# Minibinder substitutions against a Sphingomonas DUF2285 protein

Target, a DUF2285 domain-containing protein from Sphingomonas (possibly a single domain of it): MTAATPAWDARLFFDSATDPSVLACDIVGDDPEGFDLARVGCFSAVLRGDDPVEHVLLSDGLHRLRLDVRGGTVTHAPVCFRFVFDGLRKIDAPLLTLQRLVAVGRRGVLPLGLFAAERRAERWIAALRALDAREAGASQRDVAETLFGADRVRADWAGSSDYLRSQVRRMLAFGTRMRSGGWRALLAGTG

Starting minibinder: MFELKINFKGTPSDPGKDAFVQAFFFLLLIYEDQAKKGKMSEEEFLELLKQVKEAFEEYEKEKKK

Computed backbone of the complex, before any changes:
């Protein structure tokens, strides 16, 4: 019932696809030349709850930038941000996020040159799609091709190593655990 | 109560699926943190996911036309 801890640790998939550290931003006023969400030319999502924090994601599908914004809203007008860092512990990632944010403010797009080649490890999505395919009759080999690519499966599926088969089984077990959350319908592609 | 604003904008590749996946993980990470603090229920999280799905479906319809 309780999700098993770490043998099928979602963090293995997150770590290969996880954003840089979240940058804390304080709005200190309006600024016609400041950060203007309306000029951002890629995907954006802003989530606000009862706390006075806007959780912001910017993404071009290959790269992402995460902000937590306090002291106002980024959704109405250009704003002036203040950034506060306490000490030097664990600041490398938010500093990189800040560099990327500055570039977004100047260009309106995520700066490709400031990102390393990123892995697009959407394995949770793939796991749920693999479960749907299995229920429709797809073989485990078909699922492995979806997850790892036909070239890798052609090379490794029939070998003496059980690695790919074990990964497919782990992915299907993970997908089964996540299905109960109701979010699998979002991944099935049905409208 | 949570308010979510989503804007799917085009990019040079087929980025809608990648941005959708990143929006999904964005909400999941927020949910894990907020649920620990007692500030977001599973029901609220699922409602936000539904909004992401609906926004993505609208984006997909627009691309097919």
């Amino acid at each position: 019932m309780t999700a098993a801890t770490p043998a099928w640790d979602a963090r293995l998939f997150f770590d290969s696809a996880t954003d840089p550290s979240v940058l804390a931003c304080d709005i200190v006023g309006d600024d016609p030349e400041g950060f203007d969400l309306a000029r951002v030319g890629c995907f954006s999502a802003v989530l606000r709850g009862d706390d006075p924090v806007e959780h912001v994601l910017l993404s071009d599908g290959l790269h992402r930038l995460r902000l937590d914004v306090r002291g106002g809203t980024v959704t109405h007008a250009p704003v002036c941000f203040r950034f506060v860092f306490d000490g030097l512990r664990k600041i490398d990632a938010p500093l990189l996020t800040l560099q990327r944010l500055v570039a977004v403010g100047r260009r309106g797009v995520l700066p490709l040159g400031l990102f390393a080649a990123e892995r697009r490890a959407e394995r949770w999505i793939a796991a749920l799609r693999a479960l749907d395919a299995r229920e429709a009759g797809a073989s485990q080999r078909d699922v492995a091709e979806t997850l790892f690519g036909a070239d890798r499966v052609r090379a490794d599926w029939a070998g003496s190593s059980d690695y790919l088969r074990s990964q497919v089984r782990r992915m299907l077990a993970f997908g089964t655990r996540m299905r109960s959350g109701g979010w699998r319908a979002l991944l099935a592609g049905t409208g | 109560m949570f308010e979510l604003k989503i804007n799917f904008k085009g990019t040079p590749s087929d980025p809608g699926k990648d941005a959708f996946v990143q929006a999904f993980f964005f909400l999941l990470l927020i949910y894990e943190d907020q649920a620990k603090k007692g500030k977001m229920s599973e029901e609220e999280f699922l409602e936000l996911l539904k909004q992401v799905k609906e926004a993505f479906e609208e984006y997909e319809k627009e691309k097919k036309k």

Every structure and every effect on binding described here was computed, not measured.

## 1. F26V+L46N+L49M

Set against the starting design, the F26V+L46N+L49M mutant came out behind in predicted affinity. F26, on the binder's first helix, had lain against target A45, L47, H55, V56, L57 and R66. On its second helix, L49 had touched target L186, while L46 had no steady partner. The mutant could not be placed on the target with confidence. Valine probably filled too little of the broad F26 site, although the other substitutions may have contributed.

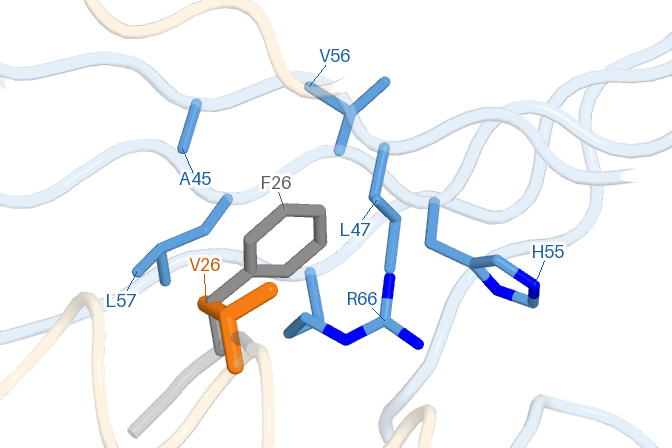
F26V beside target A45, L47, H55, V56, L57 and R66, with the old side chain gray, the new one orange and target residues blue. Here and below, any dashes link polar atoms that lie close in one sampled model; the text goes by what most predictions agree on, which may be fewer bonds.

## 2. G10A+E42W+L46Y

After G10A+E42W+L46Y, predicted affinity was reduced. Binder G10, in a loop, had only grazed target G41, and neither E42 nor L46 on the second helix had a stable contact. No reliable complex emerged. Losing a flexible glycine or adding bulky rings could have been costly, but the contacts did not explain the result.

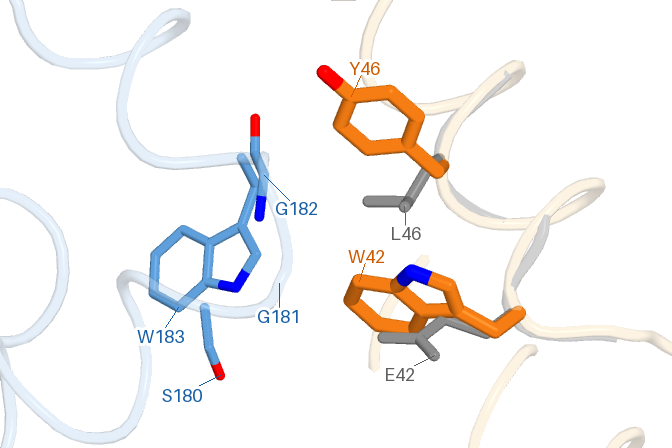
E42W and L46Y laid onto the earlier pose, near target S180, G181, G182 and W183.

## 3. M40L

With M40L, affinity was expected to decrease. M40, in a binder loop, had just brushed target L47, and the mutant's binding position was uncertain. Leucine is hydrophobic like methionine but branched and less adaptable, so it may have fitted the loop poorly. The faint original contact offered little explanation.

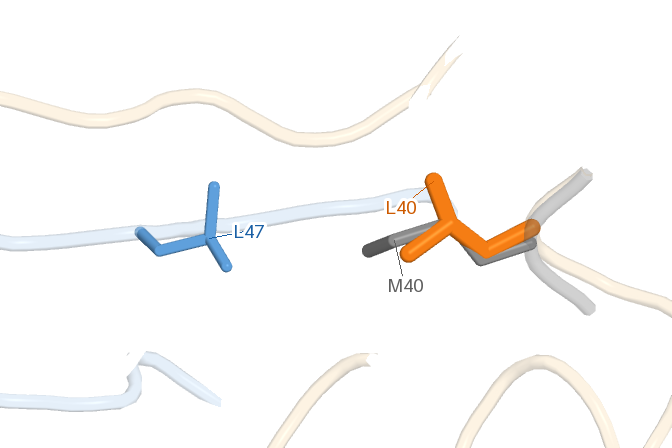
M40L laid onto the earlier pose, beside target L47.

## 4. E3P+I6L+K53A

The predicted binding outlook for E3P+I6L+K53A was negative. On the binder's strand, E3 had paired backbone to backbone with target R48, and I6 had rested on target F43. Binder K53, on the second helix, had no lasting contact. The mutant found no convincing pose. Proline lacks the amide hydrogen used in strand pairing, which made E3P a plausible but untested culprit.

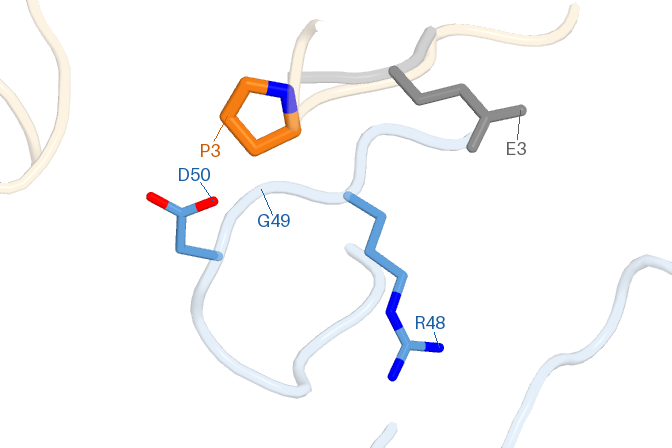
E3P laid onto the earlier pose, near target R48, G49 and D50.

## 5. N7S

For N7S, the model expected binding to rise sharply, and this mutant became the running best. Serine kept the backbone hydrogen bonding between this strand position and target S44, but the binder shifted. Its T11 and P12 met target G41, and its F20 reached target F43. Meanwhile binder K5 left target T75, and binder K9 lost target V40 and G41. The smaller side chain may have let the binder settle more favorably, since position 7 itself gained no partner.

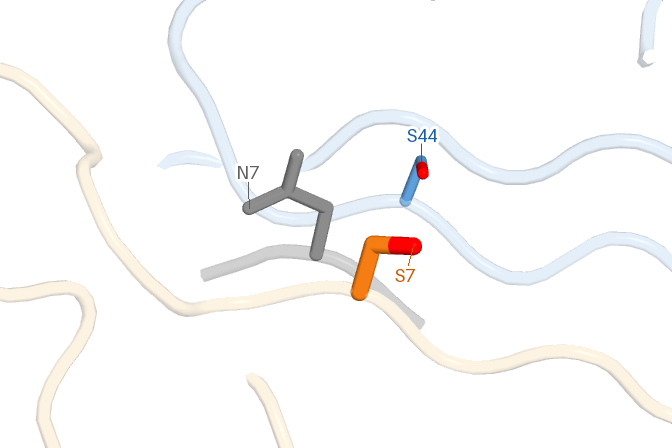
N7S beside target S44.

## 6. K17L

The predicted affinity of the K17L mutant came out far behind the running best. K17, on the binder's first helix, had made no steady contact with the target, yet swapping its charge for a hydrophobic side chain left no trustworthy pose. The contacts gave no reason for so large an effect.

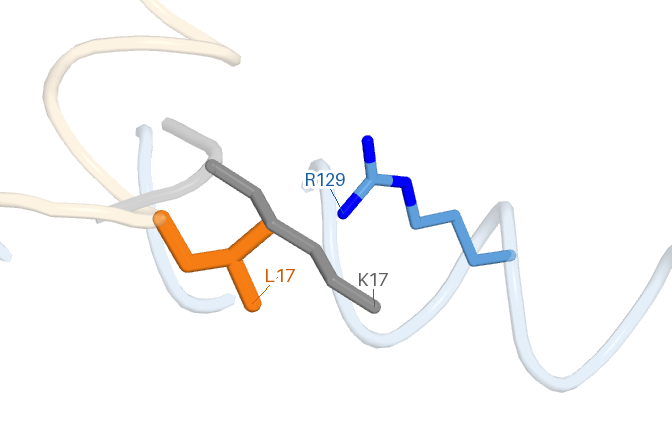
K17L near target R129.

## 7. F26Y

Predicted affinity after F26Y was greatly reduced, and the mutant could not be docked with confidence. Tyrosine added only a hydroxyl to the binder ring that had sat among target A45, L47, H55, V56, L57 and R66. That largely nonpolar site may have lacked room or a hydrogen-bond partner for it. Together with the earlier mutant containing F26V, this suggested a close fit to phenylalanine.

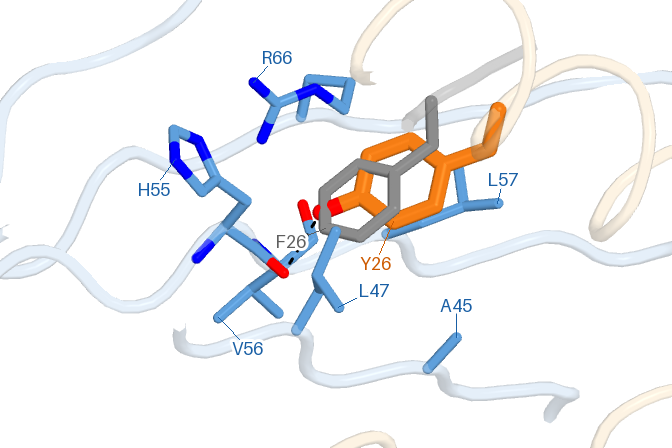
F26Y among target A45, L47, H55, V56, L57 and R66.

## 8. F25N

With F25N, affinity was predicted to decrease steeply. F25, on the binder's first helix, had leaned on target W124, and no dependable complex was found without it. Small, polar asparagine probably could not replace the contact between the aromatic rings.

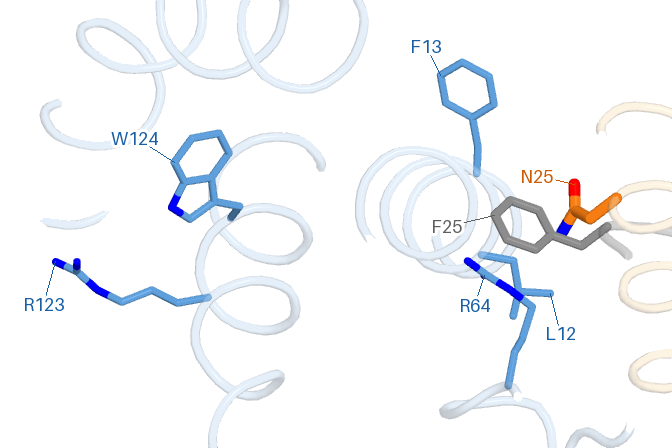
F25N near target L12, F13, R64, R123 and W124.

## 9. L4E+A19H+V21F

For L4E+A19H+V21F, the computed binding outlook was strongly negative. Binder L4, on the strand, had touched target L47, while A19 and V21 on the first helix had touched target F43 and W124, respectively. The mutant's placement was unresolved. A charge at one hydrophobic contact and extra bulk at the others were all possible causes.

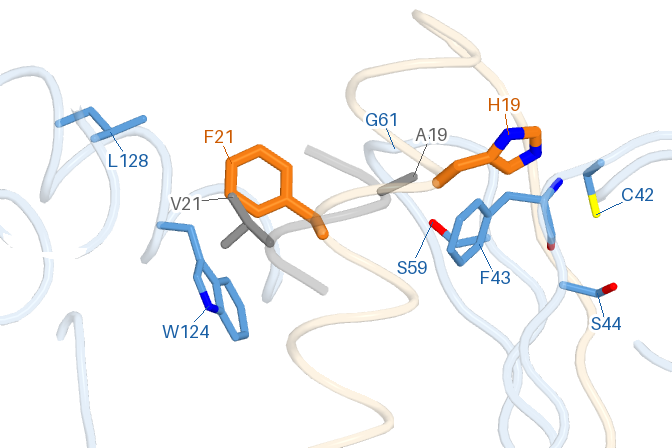
V21F and A19H laid onto the earlier pose, near target C42, F43, S44, S59, G61, W124 and L128.

## 10. L4Y

For L4Y, the model expected binding to fall sharply, and it gave no reliable pose. This time the binder residue facing target L47 had been changed alone. Tyrosine is bulkier and more polar than leucine, and the glutamate tried earlier was charged, so both results fitted a preference for a medium-sized aliphatic side chain.

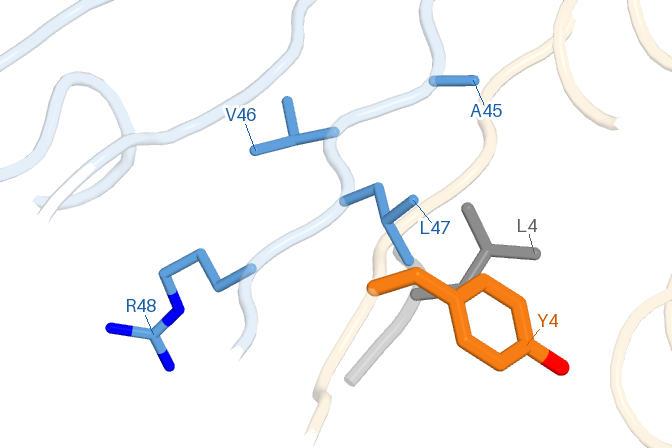
L4Y laid onto the earlier pose, near target A45, V46, L47 and R48.

## 11. V21I

The V21I mutant came out about even in predicted affinity, so the running best was retained. Binder V21 had contacted target W124, whereas isoleucine contacted target E122. This helix position apparently tolerated a slightly larger branched side chain without profiting from it.

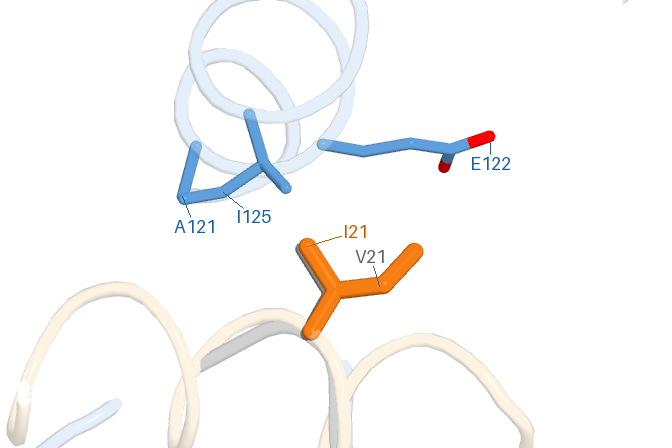
V21I near target A121, E122 and I125, with the old binder laid onto the new pose.

## 12. K17L+D18G+K63M

Predicted affinity improved after K17L+D18G+K63M, and all three substitutions were carried forward. On the binder's first helix, L17 now lay against target I125. Where D18 had rested on target G61, glycine only skimmed G61 and I125. Binder position 63, on the second helix, still had no steady partner. As the pose moved, binder K5 regained target T75, and binder K9 touched target G41 and hydrogen-bonded to the A38 backbone. The contacts that binder T11, P12 and F20 had gained with N7S disappeared.

K17L alone had been predicted to be very harmful, so its effect depended on context. Removing the neighboring aspartate, which lay near the like-charged target E122 in the starting design, may have let leucine reach I125, but D18G was never tested alone.

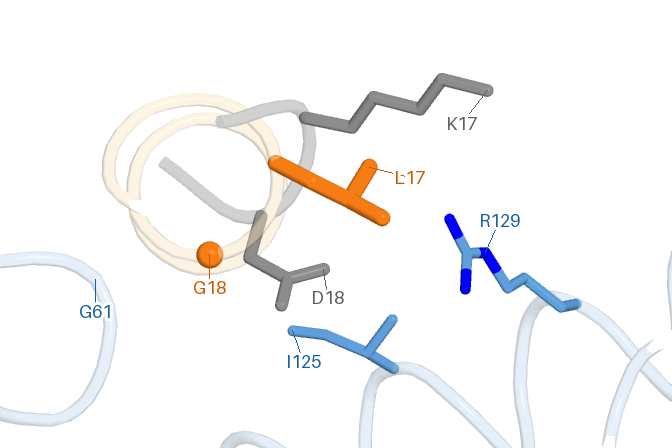
D18G and K17L near target G61, I125 and R129.

## 13. L29D

With L29D, affinity was expected to increase, and the mutant became the running best. In the preceding design, L29 on the binder's first helix had no consistent contact, while aspartate lightly touched target R64. Binder Q22 moved its hydrogen bond from the backbone of target L62 to that of G61, and binder F26 picked up target A45. A negative charge near arginine probably suited this spot, though the direct contact was faint.

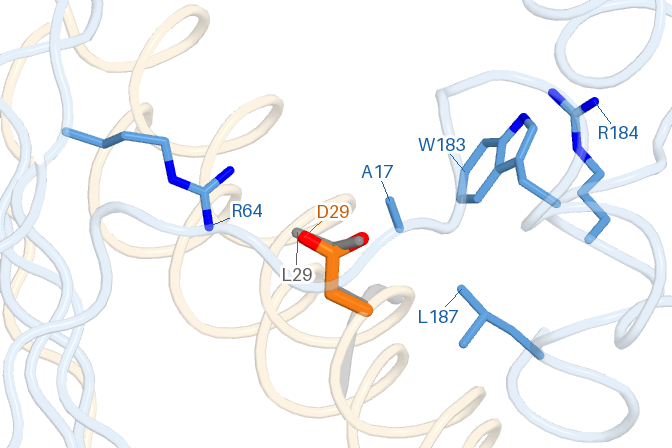
L29D near target A17, R64, W183, R184 and L187.

## 14. F2M+F24I+F45W

The predicted binding outlook for F2M+F24I+F45W was strongly negative. Near the binder's N-terminus, M2 kept phenylalanine's contacts with target L47 and G49 and added R48. Binder I24 still met target F174, and binder position 45 still had no steady partner. Binder Q22 lost its hydrogen bond to target G61. Giving up aromatic surface at positions 2 and 24 may have mattered, but the modest contact changes did not account for the size of the drop.

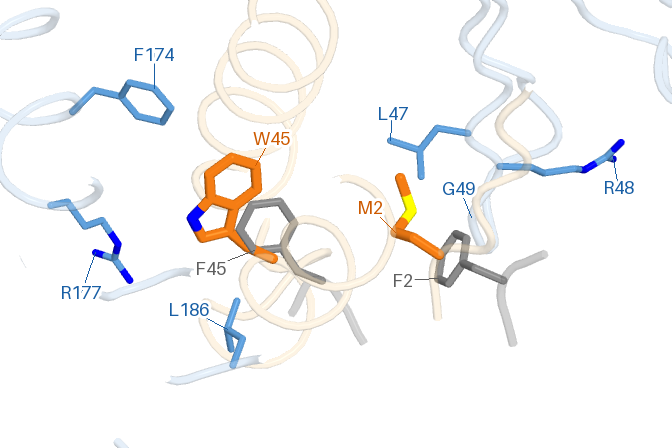
F2M and F45W near target L47, R48, G49, F174, R177 and L186.

## 15. K9A+Q22T+K50M

For K9A+Q22T+K50M, the model expected binding to fall a long way. Binder K9 had hydrogen-bonded to the backbone of target V40 and touched G41 and C42, whereas alanine made only a backbone pairing with C42. Binder Q22 had spanned target S59, G61 and R64, but threonine just hydrogen-bonded to S59. Binder position 50 went from grazing target L187 to grazing R184.

The pose shifted, bringing binder V21, F24 and F25 against target A121, W124 and R120, respectively. These new contacts apparently did not compensate, perhaps because the shorter side chains at 9 and 22 had lost their reach.

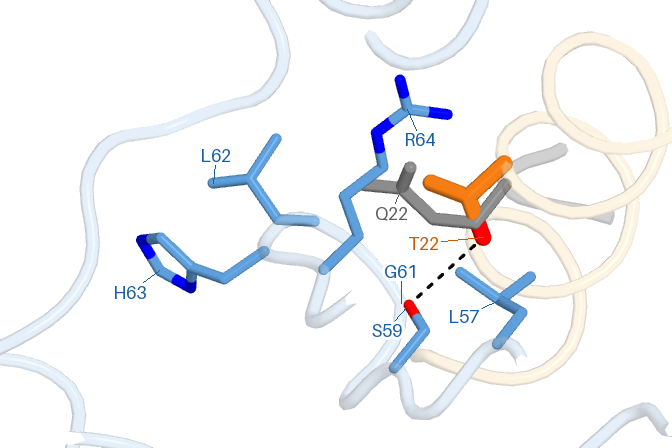
Q22T near target L57, S59, G61, L62, H63 and R64.

## 16. E3Q+F45L+L49I

In predicted affinity, E3Q+F45L+L49I came out roughly level with the running best and was not kept. Binder Q3 preserved the backbone pairing with target R48. On the binder's second helix, L45 had no stable contact, and position 49 traded packing against target L187 for a light touch on L186. In the shifted pose, binder D14 met target G61 and binder Q22 hydrogen-bonded to the target L62 backbone. These positions seemed tolerant, unless opposing effects cancelled.

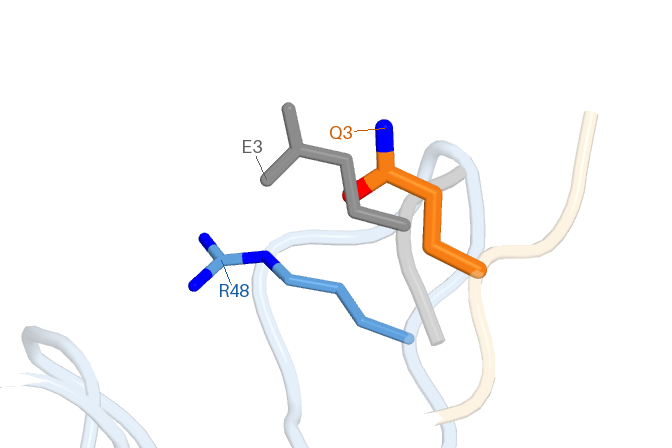
E3Q beside target R48.

## 17. F2W+P15R+A19V

After F2W+P15R+A19V, predicted affinity improved, giving a new running best. Binder W2 covered target R48 as well as L47 and G49. On the binder's first helix, P15 had lacked a steady partner, but arginine formed a salt bridge with target D60, hydrogen-bonded to its backbone and lay against L62. Binder V19 kept target F43 and added G61. Binder K9 lost its contacts with target V40, G41 and C42. Each substitution added contact, so none could be credited alone.

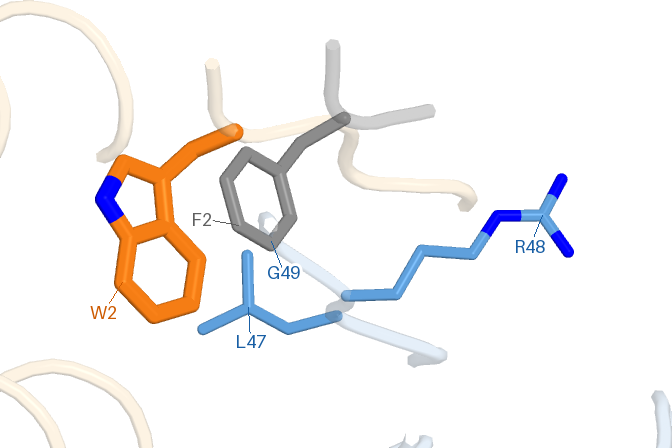
F2W beside target L47, R48 and G49.

## 18. E3K+R15F+I30F

With E3K+R15F+I30F, affinity was predicted to decrease greatly. Binder K3 kept the backbone pairing with target R48 but lost glutamate's salt bridge, placing like charges together. Binder F15 still touched target L62 but gave up its polar bonds to D60. Binder F30 met target L47 and H55, as isoleucine had, while binder F26 lost target A45 and V56, and binder K39 no longer packed against target D51. Lost charge pairing and crowding of F26 were both plausible causes.

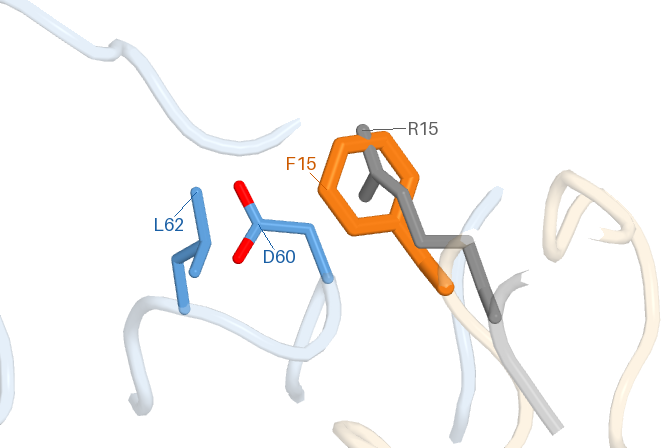
R15F beside target D60 and L62.

## The final design and what the target wants

The best design overall was mutant 17, which carried F2W+N7S+P15R+K17L+D18G+A19V+L29D+K63M. It was predicted to bind far better than the start, with a confidently modelled interface.

Final sequence: MWELKISFKGTPSDRGLGVFVQAFFFLLDIYEDQAKKGKMSEEEFLELLKQVKEAFEEYEKEMKK

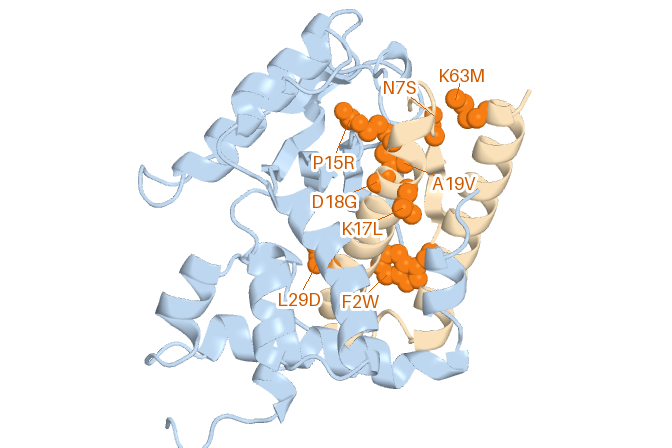
The final complex, with the target pale blue, the binder pale orange and side chains that differ from the start as orange spheres.

The predictions favored a binder strand whose positions 3, 5 and 7 paired with the backbone of target R48, V46 and S44, with serine preferred over asparagine at 7. Hydrophobic side chains covered the adjoining surface: binder W2, L4, I30 and L48 on target L47, and binder I6, F8, V19 and A23 on target F43. Phenylalanine was favored at binder position 26, among target A45, L47, H55, V56, L57 and R66, and at 25, which finally lay against target M171. Binder F20, V21 and F24 met target L187, L128 and F174, with valine or isoleucine acceptable at 21.

Around this core, the favored design placed a long polar Q22 against target S59, R64 and W124. It also matched charges, pairing binder R15 with target D60, D29 with R64, E3 with R48, E32 with R170 and K39 with D51. Of these residues, only D29 was introduced on its own, and the charge at 3 appeared dispensable in one mutant.

The predictions argued against tyrosine at binder positions 4 or 26, asparagine at 25, leucine at 40, and leucine at 17 without its accompanying substitutions. Less certainly, because the evidence came from combinations, they disfavored proline or lysine at 3, a shorter side chain at 22, and large rings at 19, 21 or 30.